# A nanobody against ketohydroxyglutarate aldolase

The starting design was a 120-residue nanobody (VHH) that lay across several strands, a helical segment and a loop of ketohydroxyglutarate aldolase from *Actinopolyspora*.

Target sequence, possibly a single domain of the protein: MSDRIVVTLDDEGAADIASVSEELRRTGMHVDQVLEELGVITGSLGQADFAGLRGIRGIASVDTEETFGIP

Starting nanobody: EVQLVESGGGLVQPGGSLRLSCAASGFNGDIPIMAWFRQAPGKEREFVAESRPGRPIKYGASVVGRFTMSRDDSKNTVYLQMNSLRAEDTAVYYCAALVRFPNGANRLYWGQGTLVTVSS

Residues are numbered sequentially along each chain, without an antibody numbering scheme. At the target's helix, the binder's framework residues Phe37 and Phe47 rested against Leu38 and Glu37 respectively, while Arg52 of CDR2 hydrogen-bonded to the Glu37 backbone. In CDR3, Leu98 covered target Val40, and Arg107 formed a salt bridge with target Glu66. Binder Asn106 touched target Thr8, hydrogen-bonded to Ser61 and made a backbone hydrogen bond to Asp63.

All structures and outcomes here were predicted, and none was tested experimentally.

## CDR3 and the target's acidic stretch

Round 1 introduced Asn106His+Arg107Lys, which tended to improve predicted binding. His106 preserved the asparagine's contacts with target Thr8, Ser61 and Asp63. Lys107 kept the positive charge and the salt bridge to target Glu66, though it lay less closely against that residue. Such similar contacts did not explain the gain. The pair was carried forward in the incumbent, the best design so far and the basis for the next round.

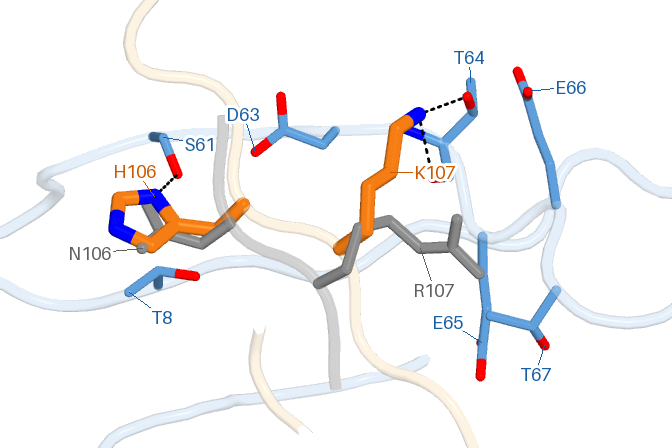
Asn106His+Arg107Lys near target Thr8, Ser61, Asp63 and Glu66, with old side chains gray, new ones orange and target residues blue. The close-ups each come from a single predicted structure, whose polar contacts are dashed; some don't hold up in repeat predictions, and the text doesn't count them.

For Ala105Lys+Lys107Leu, in round 2, the model expected binding to rise. Ala105 had only grazed target Asp63, whereas Lys105 lay against it and hydrogen-bonded to the Thr64 backbone. Leu107 gave up the salt bridge and settled on target Thr64 and Glu65. The nanobody shifted, bringing its Ile33, Ala35 and Phe47 onto target Leu38, while His106 lost its bond to target Ser61. Burying more nonpolar surface while keeping a positive charge near the acidic stretch may have outweighed the losses. Both substitutions were kept.

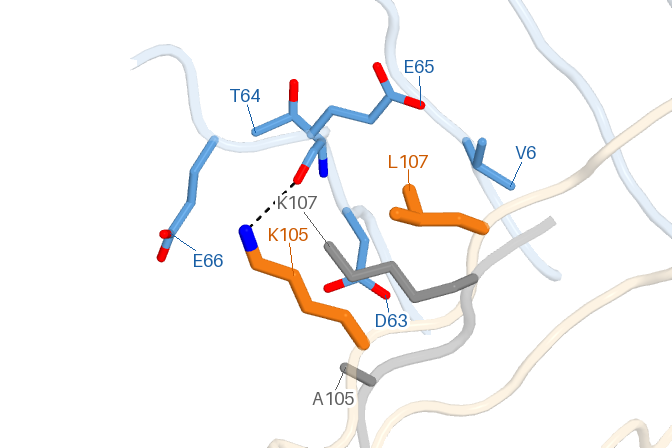
Ala105Lys+Lys107Leu beside target Asp63, Thr64, Glu65 and Glu66.

With Arg52Ser+Gly104Leu included in round 3, the binder was predicted to fall far short of the incumbent. It could no longer be placed reliably on the target. Arg52 had hydrogen-bonded to the backbone of target Glu37 and Leu38, probably beyond a serine's reach. Gly104 had only skimmed target Asp63, but glycine allows backbone shapes that leucine resists, so either change could have been responsible.

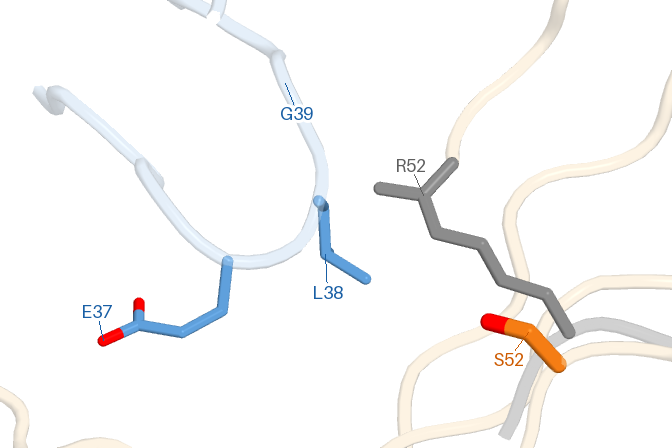
Arg52Ser beside target Glu37, Leu38 and Gly39.

In round 4, Lys105Pro appeared to impair modelled binding severely. Proline still touched target Asp63, but the hydrogen bond to Thr64 disappeared. Binder Ile33, Ala35 and Phe47 also left target Leu38, and a new contact between binder Tyr109 and target Phe68 did not compensate. Proline carries no charge, donates no hydrogen bond and constrains the backbone, any of which could have mattered. Lys105 stayed.

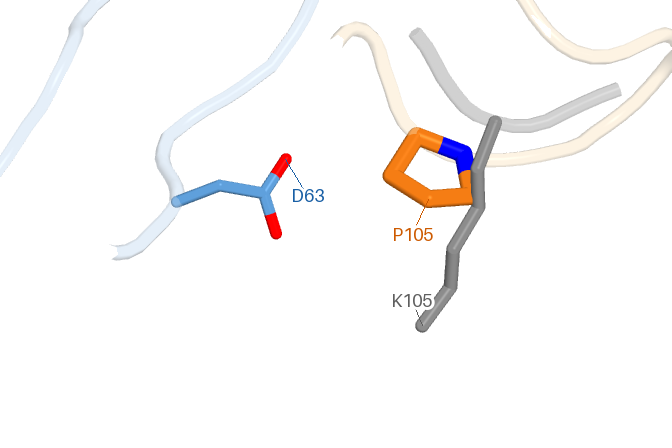
Lys105Pro at target Asp63, with the old binder laid onto the new pose.

Round 5 brought Ile33Val+His106Lys, which greatly worsened predicted binding. No dependable complex emerged. The shorter valine may have weakened the contact with target Leu38, and a flexible lysine may have fitted poorly where the histidine had met target Thr8 and Asp63. Neither was kept.

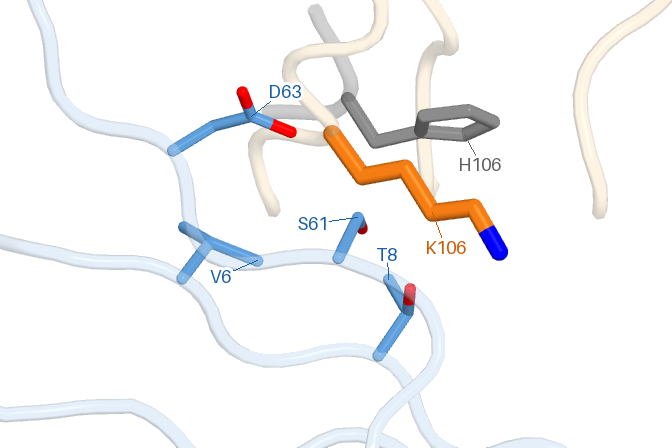
His106Lys near target Thr8, Ser61 and Asp63, with the variant laid onto the earlier design's pose.

## The hydrophobic patch and its borders

For Leu108Phe, in round 6, binding was expected to rise. Leucine had hovered at the limit of contact with target Val6, Leu35, Leu38, Val40 and Thr42, and phenylalanine engaged them all. Its larger, flat ring probably filled space left open over this mostly nonpolar patch. Binder Trp110 also gained a hydrogen bond to target Gln33. In exchange, binder Phe47 left target Leu38, Leu98 left target Val40, and Arg52 lost its bond to target Glu37. Made alone, this substitution could be credited with the gain, and it joined the incumbent.

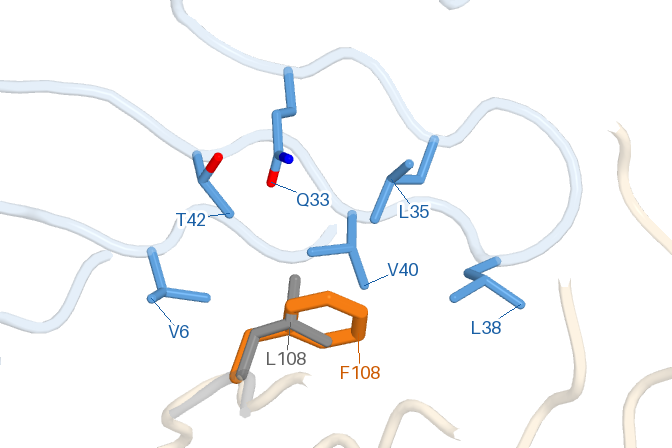
Leu108Phe among target Val6, Gln33, Leu35, Leu38, Val40 and Thr42.

Carrying Lys58His+Leu107Arg in round 7, the binder was predicted to underperform the incumbent badly. Its position on the target became uncertain. Lys58 in CDR2 had scarcely reached target Glu37, whereas Leu107 by now lay along target Asp63, Thr64 and Glu65, making its loss the likelier cause. Arginine might seem a natural partner for those acids, but charge complementarity does not guarantee a fit.

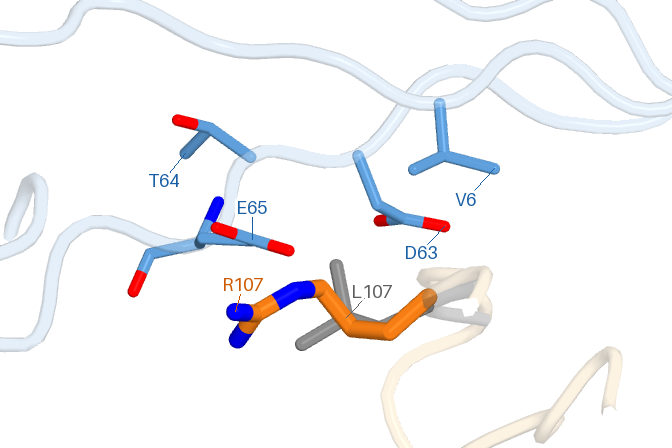
Leu107Arg near target Asp63, Thr64 and Glu65, with the variant superimposed on the earlier design's pose.

Glu50Arg+Arg55Lys, in round 8, appeared to weaken computed binding sharply. The model found no convincing arrangement. Binder Glu50 had sat against target Leu38, while Arg55 had only brushed target Asp11. Reversing the charge and lengthening a side chain within the interface was plausibly more disruptive than the conservative exchange at its rim.

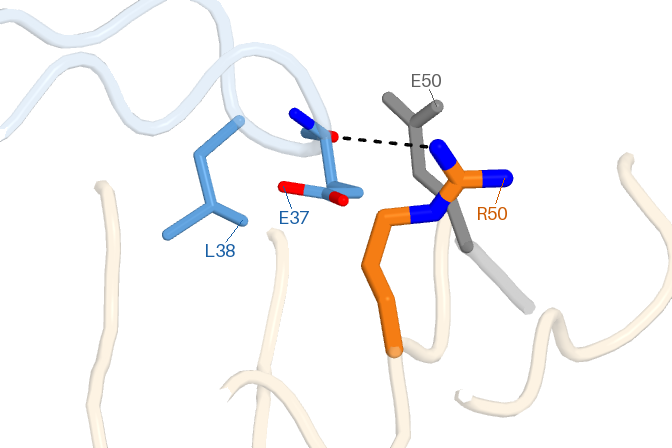
Glu50Arg beside target Glu37 and Leu38.

Round 9 tried Ile33Trp+Phe108Trp, which made predicted binding much worse. No trustworthy pose remained to inspect. Both original residues had touched target Leu38, so two tryptophans may have overcrowded that area, although either alone might have been too bulky.

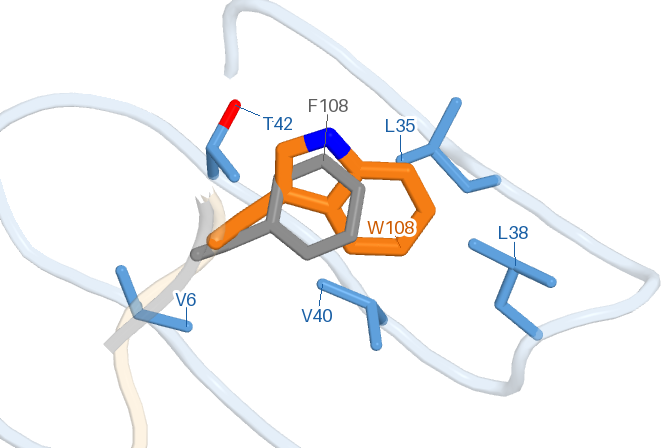
Phe108Trp near target Val6, Leu35, Leu38 and Val40, with the variant laid onto the earlier design's pose.

For Leu107Ser, in round 10, the model expected binding to fall steeply. Serine made no lasting contact where leucine had spanned target Asp63 to Glu65. The nanobody shifted, separating its Ile33 from target Leu38 and its Phe108 from target Thr42, and breaking the bond from Lys105 to target Thr64. Binder Arg52 and Leu98 regained target Glu37 and Val40 respectively, without rescuing the design. This single change suggested that leucine's bulk helped seat the surrounding interface.

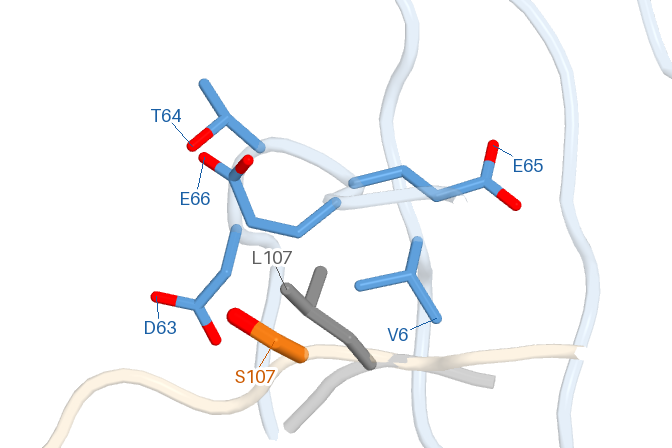
Leu107Ser beside target Val6 and the stretch from Asp63 to Glu66.

With Ile33Leu+Phe108Tyr in round 11, the binder was expected to trail the incumbent by a wide margin. Though both changes were conservative, the model could not settle on a complex. Tyrosine may have pushed a hydroxyl into the nonpolar patch without a partner, or leucine's different branching may have spoiled the fit against target Leu38.

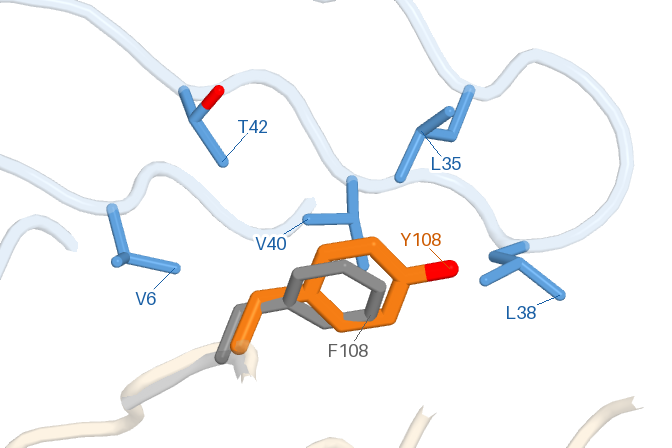
Phe108Tyr near target Leu35, Leu38, Val40 and Thr42, with the variant superimposed on the earlier design's pose.

In round 12, Arg52Phe+Arg55Ser appeared to impair predicted binding greatly. The binding geometry was left unresolved. Arg52 had donated a hydrogen bond to the backbone of target Leu38, which a phenylalanine side chain cannot do. Arg55 had been peripheral, near target Asp11, but the pair also removed two positive charges facing an acidic target.

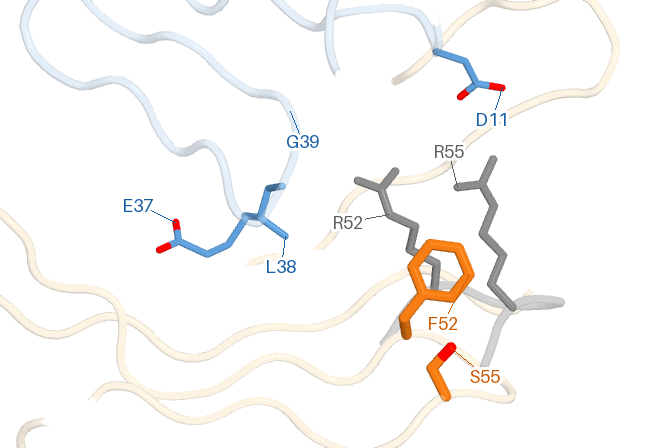
Arg52Phe+Arg55Ser with target Asp11, Glu37, Leu38 and Gly39.

Round 13 combined Lys105His+Phe108Leu, which lowered modelled binding substantially. His105 stayed against target Asp63 but lacked the bond to Thr64, and Leu108 retained only Val6 of the target's patch. In the shifted pose, binder Ile33, Ala35 and Glu50 left target Leu38. Renewed contacts from binder Arg52, Leu98 and His106 to target Glu37, Val40 and Thr8 respectively did not compensate. The result agreed with rounds 4 and 6, and Lys105 and Phe108 remained.

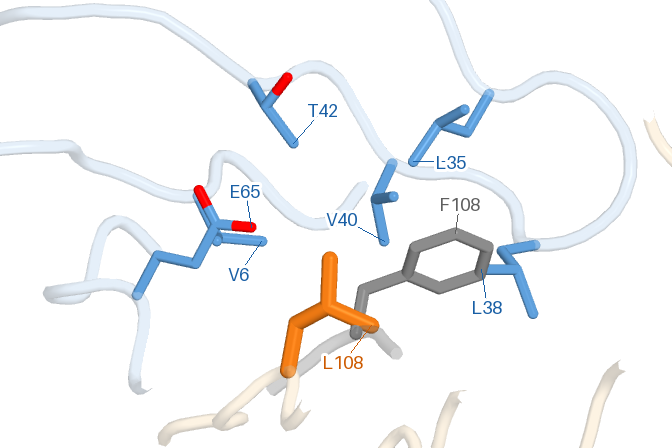
Phe108Leu among target Val6, Leu35, Leu38, Val40 and Thr42.

## The surrounding CDR positions

For Ile33Leu+Leu98Phe, in round 14, binding was expected to drop sharply. The variant had no reliable placement. Leu98 had rested on target Thr8, where there may have been little room for a ring. However, Ile33Leu, next to target Leu38, had also featured in round 11 and could have contributed to both losses.

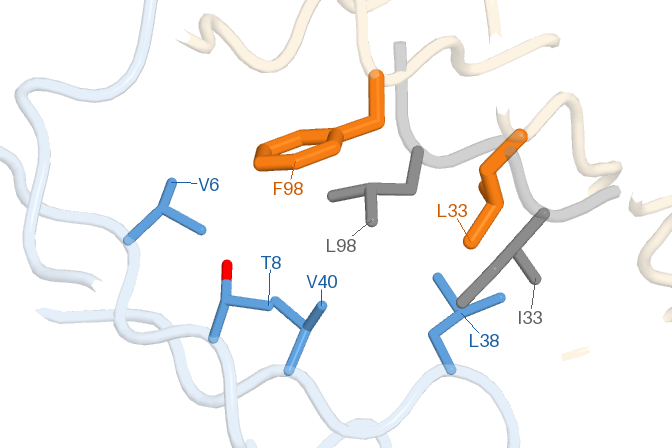
Ile33Leu+Leu98Phe with target Val6, Thr8, Leu38 and Val40.

With Gly104Lys+Leu107Arg in round 15, the binder was predicted to lag far behind the incumbent. Extra positive charge near target Asp63 and Glu65 yielded no credible complex. As in round 7, losing the leucine's fit along that stretch was a plausible cause, although replacing the flexible glycine could also have strained CDR3.

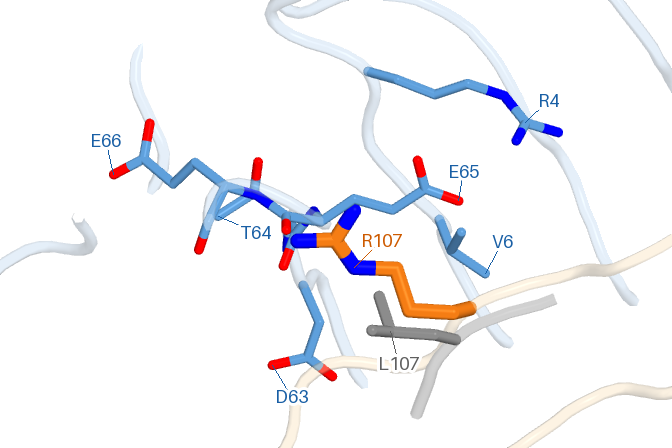
Leu107Arg near target Arg4, Val6 and Asp63 to Glu66, with the variant laid onto the earlier design's pose.

Arg52Leu+Leu98Ile, in round 16, appeared to reduce computed binding severely. The pose was again uncertain. Leucine could not replace the arginine's hydrogen bond to the backbone of target Leu38, and a β-branched isoleucine may have sat differently on target Thr8. The round 6 design remained the incumbent.

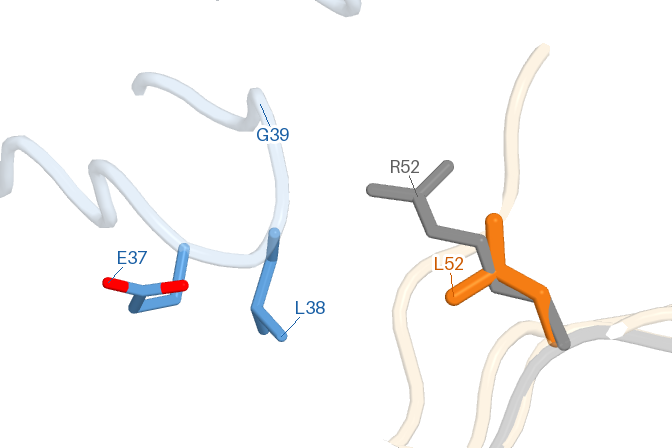
Arg52Leu near target Glu37, Leu38 and Gly39, with the variant superimposed on the earlier design's pose.

Round 17 introduced Pro32Lys+Val99Ile, which tended to improve predicted binding. Neither position, in CDR1 and CDR3 respectively, touched the target consistently before or after. Yet binder Arg52 recovered its bond to the backbone of target Glu37, and Leu98 returned to target Val40. The effect was probably indirect, perhaps through adjusted loop shapes, and could not be assigned to either substitution. Both were kept.

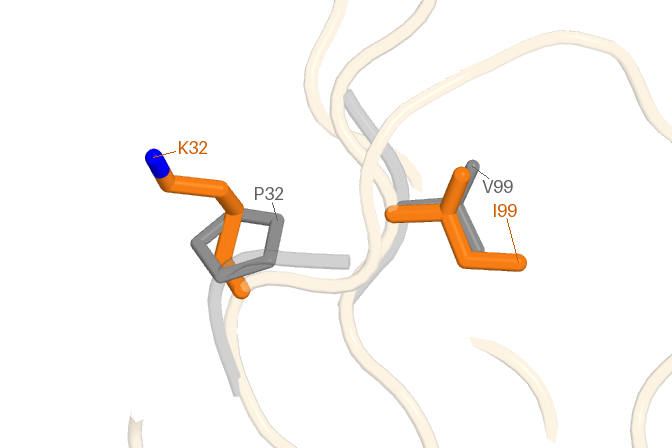
Pro32Lys+Val99Ile, with no target residue close enough to be drawn.

## The interface as a whole

The round 17 design was the best overall and was predicted to bind far better than the start, with a confidently modelled interface. It carried Pro32Lys+Val99Ile+Ala105Lys+Asn106His+Arg107Leu+Leu108Phe.

Final nanobody: EVQLVESGGGLVQPGGSLRLSCAASGFNGDIKIMAWFRQAPGKEREFVAESRPGRPIKYGASVVGRFTMSRDDSKNTVYLQMNSLRAEDTAVYYCAALIRFPNGKHLFYWGQGTLVTVSS

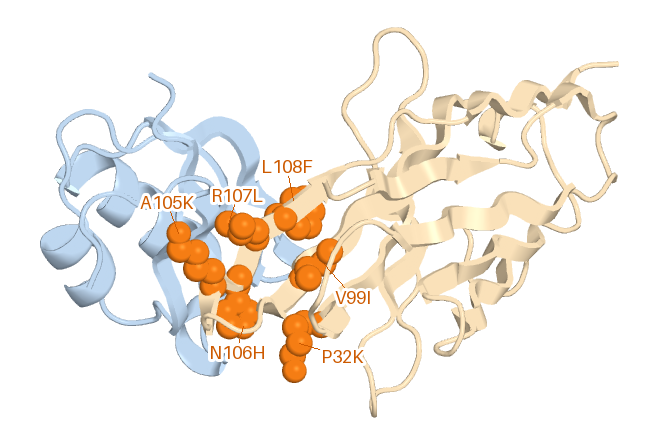
The final complex, with the target pale blue, the binder pale orange and side chains that differ from the start as orange spheres.

The predictions favored close coverage of the target's hydrophobic patch. Phenylalanine at binder position 108 spanned target Val6, Leu35, Leu38, Val40 and Thr42, and made a backbone hydrogen bond to Arg4. Binder Ile33, Ala35, Phe37 and Glu50 surrounded target Leu38, Leu98 covered target Thr8 and Val40, and Trp110 met target Gln33 and Leu35. A long hydrogen-bond donor, arginine, seemed to suit position 52, where it reached the backbone of the target's helix.

Along the target's acidic stretch, the predictions favored lysine at binder position 105 to reach the Thr64 backbone, His106 with its backbone bond to Asp63, and a nonpolar leucine at 107 lying along Asp63 to Glu65.

They argued most directly against proline at 105, serine at 107 and the smaller leucine at 108. On the less certain evidence of paired substitutions, they also disfavored tyrosine or tryptophan at 108, a return to arginine at 107, charge reversal at 50, and replacement of Ile33, Arg52, Leu98 or Gly104.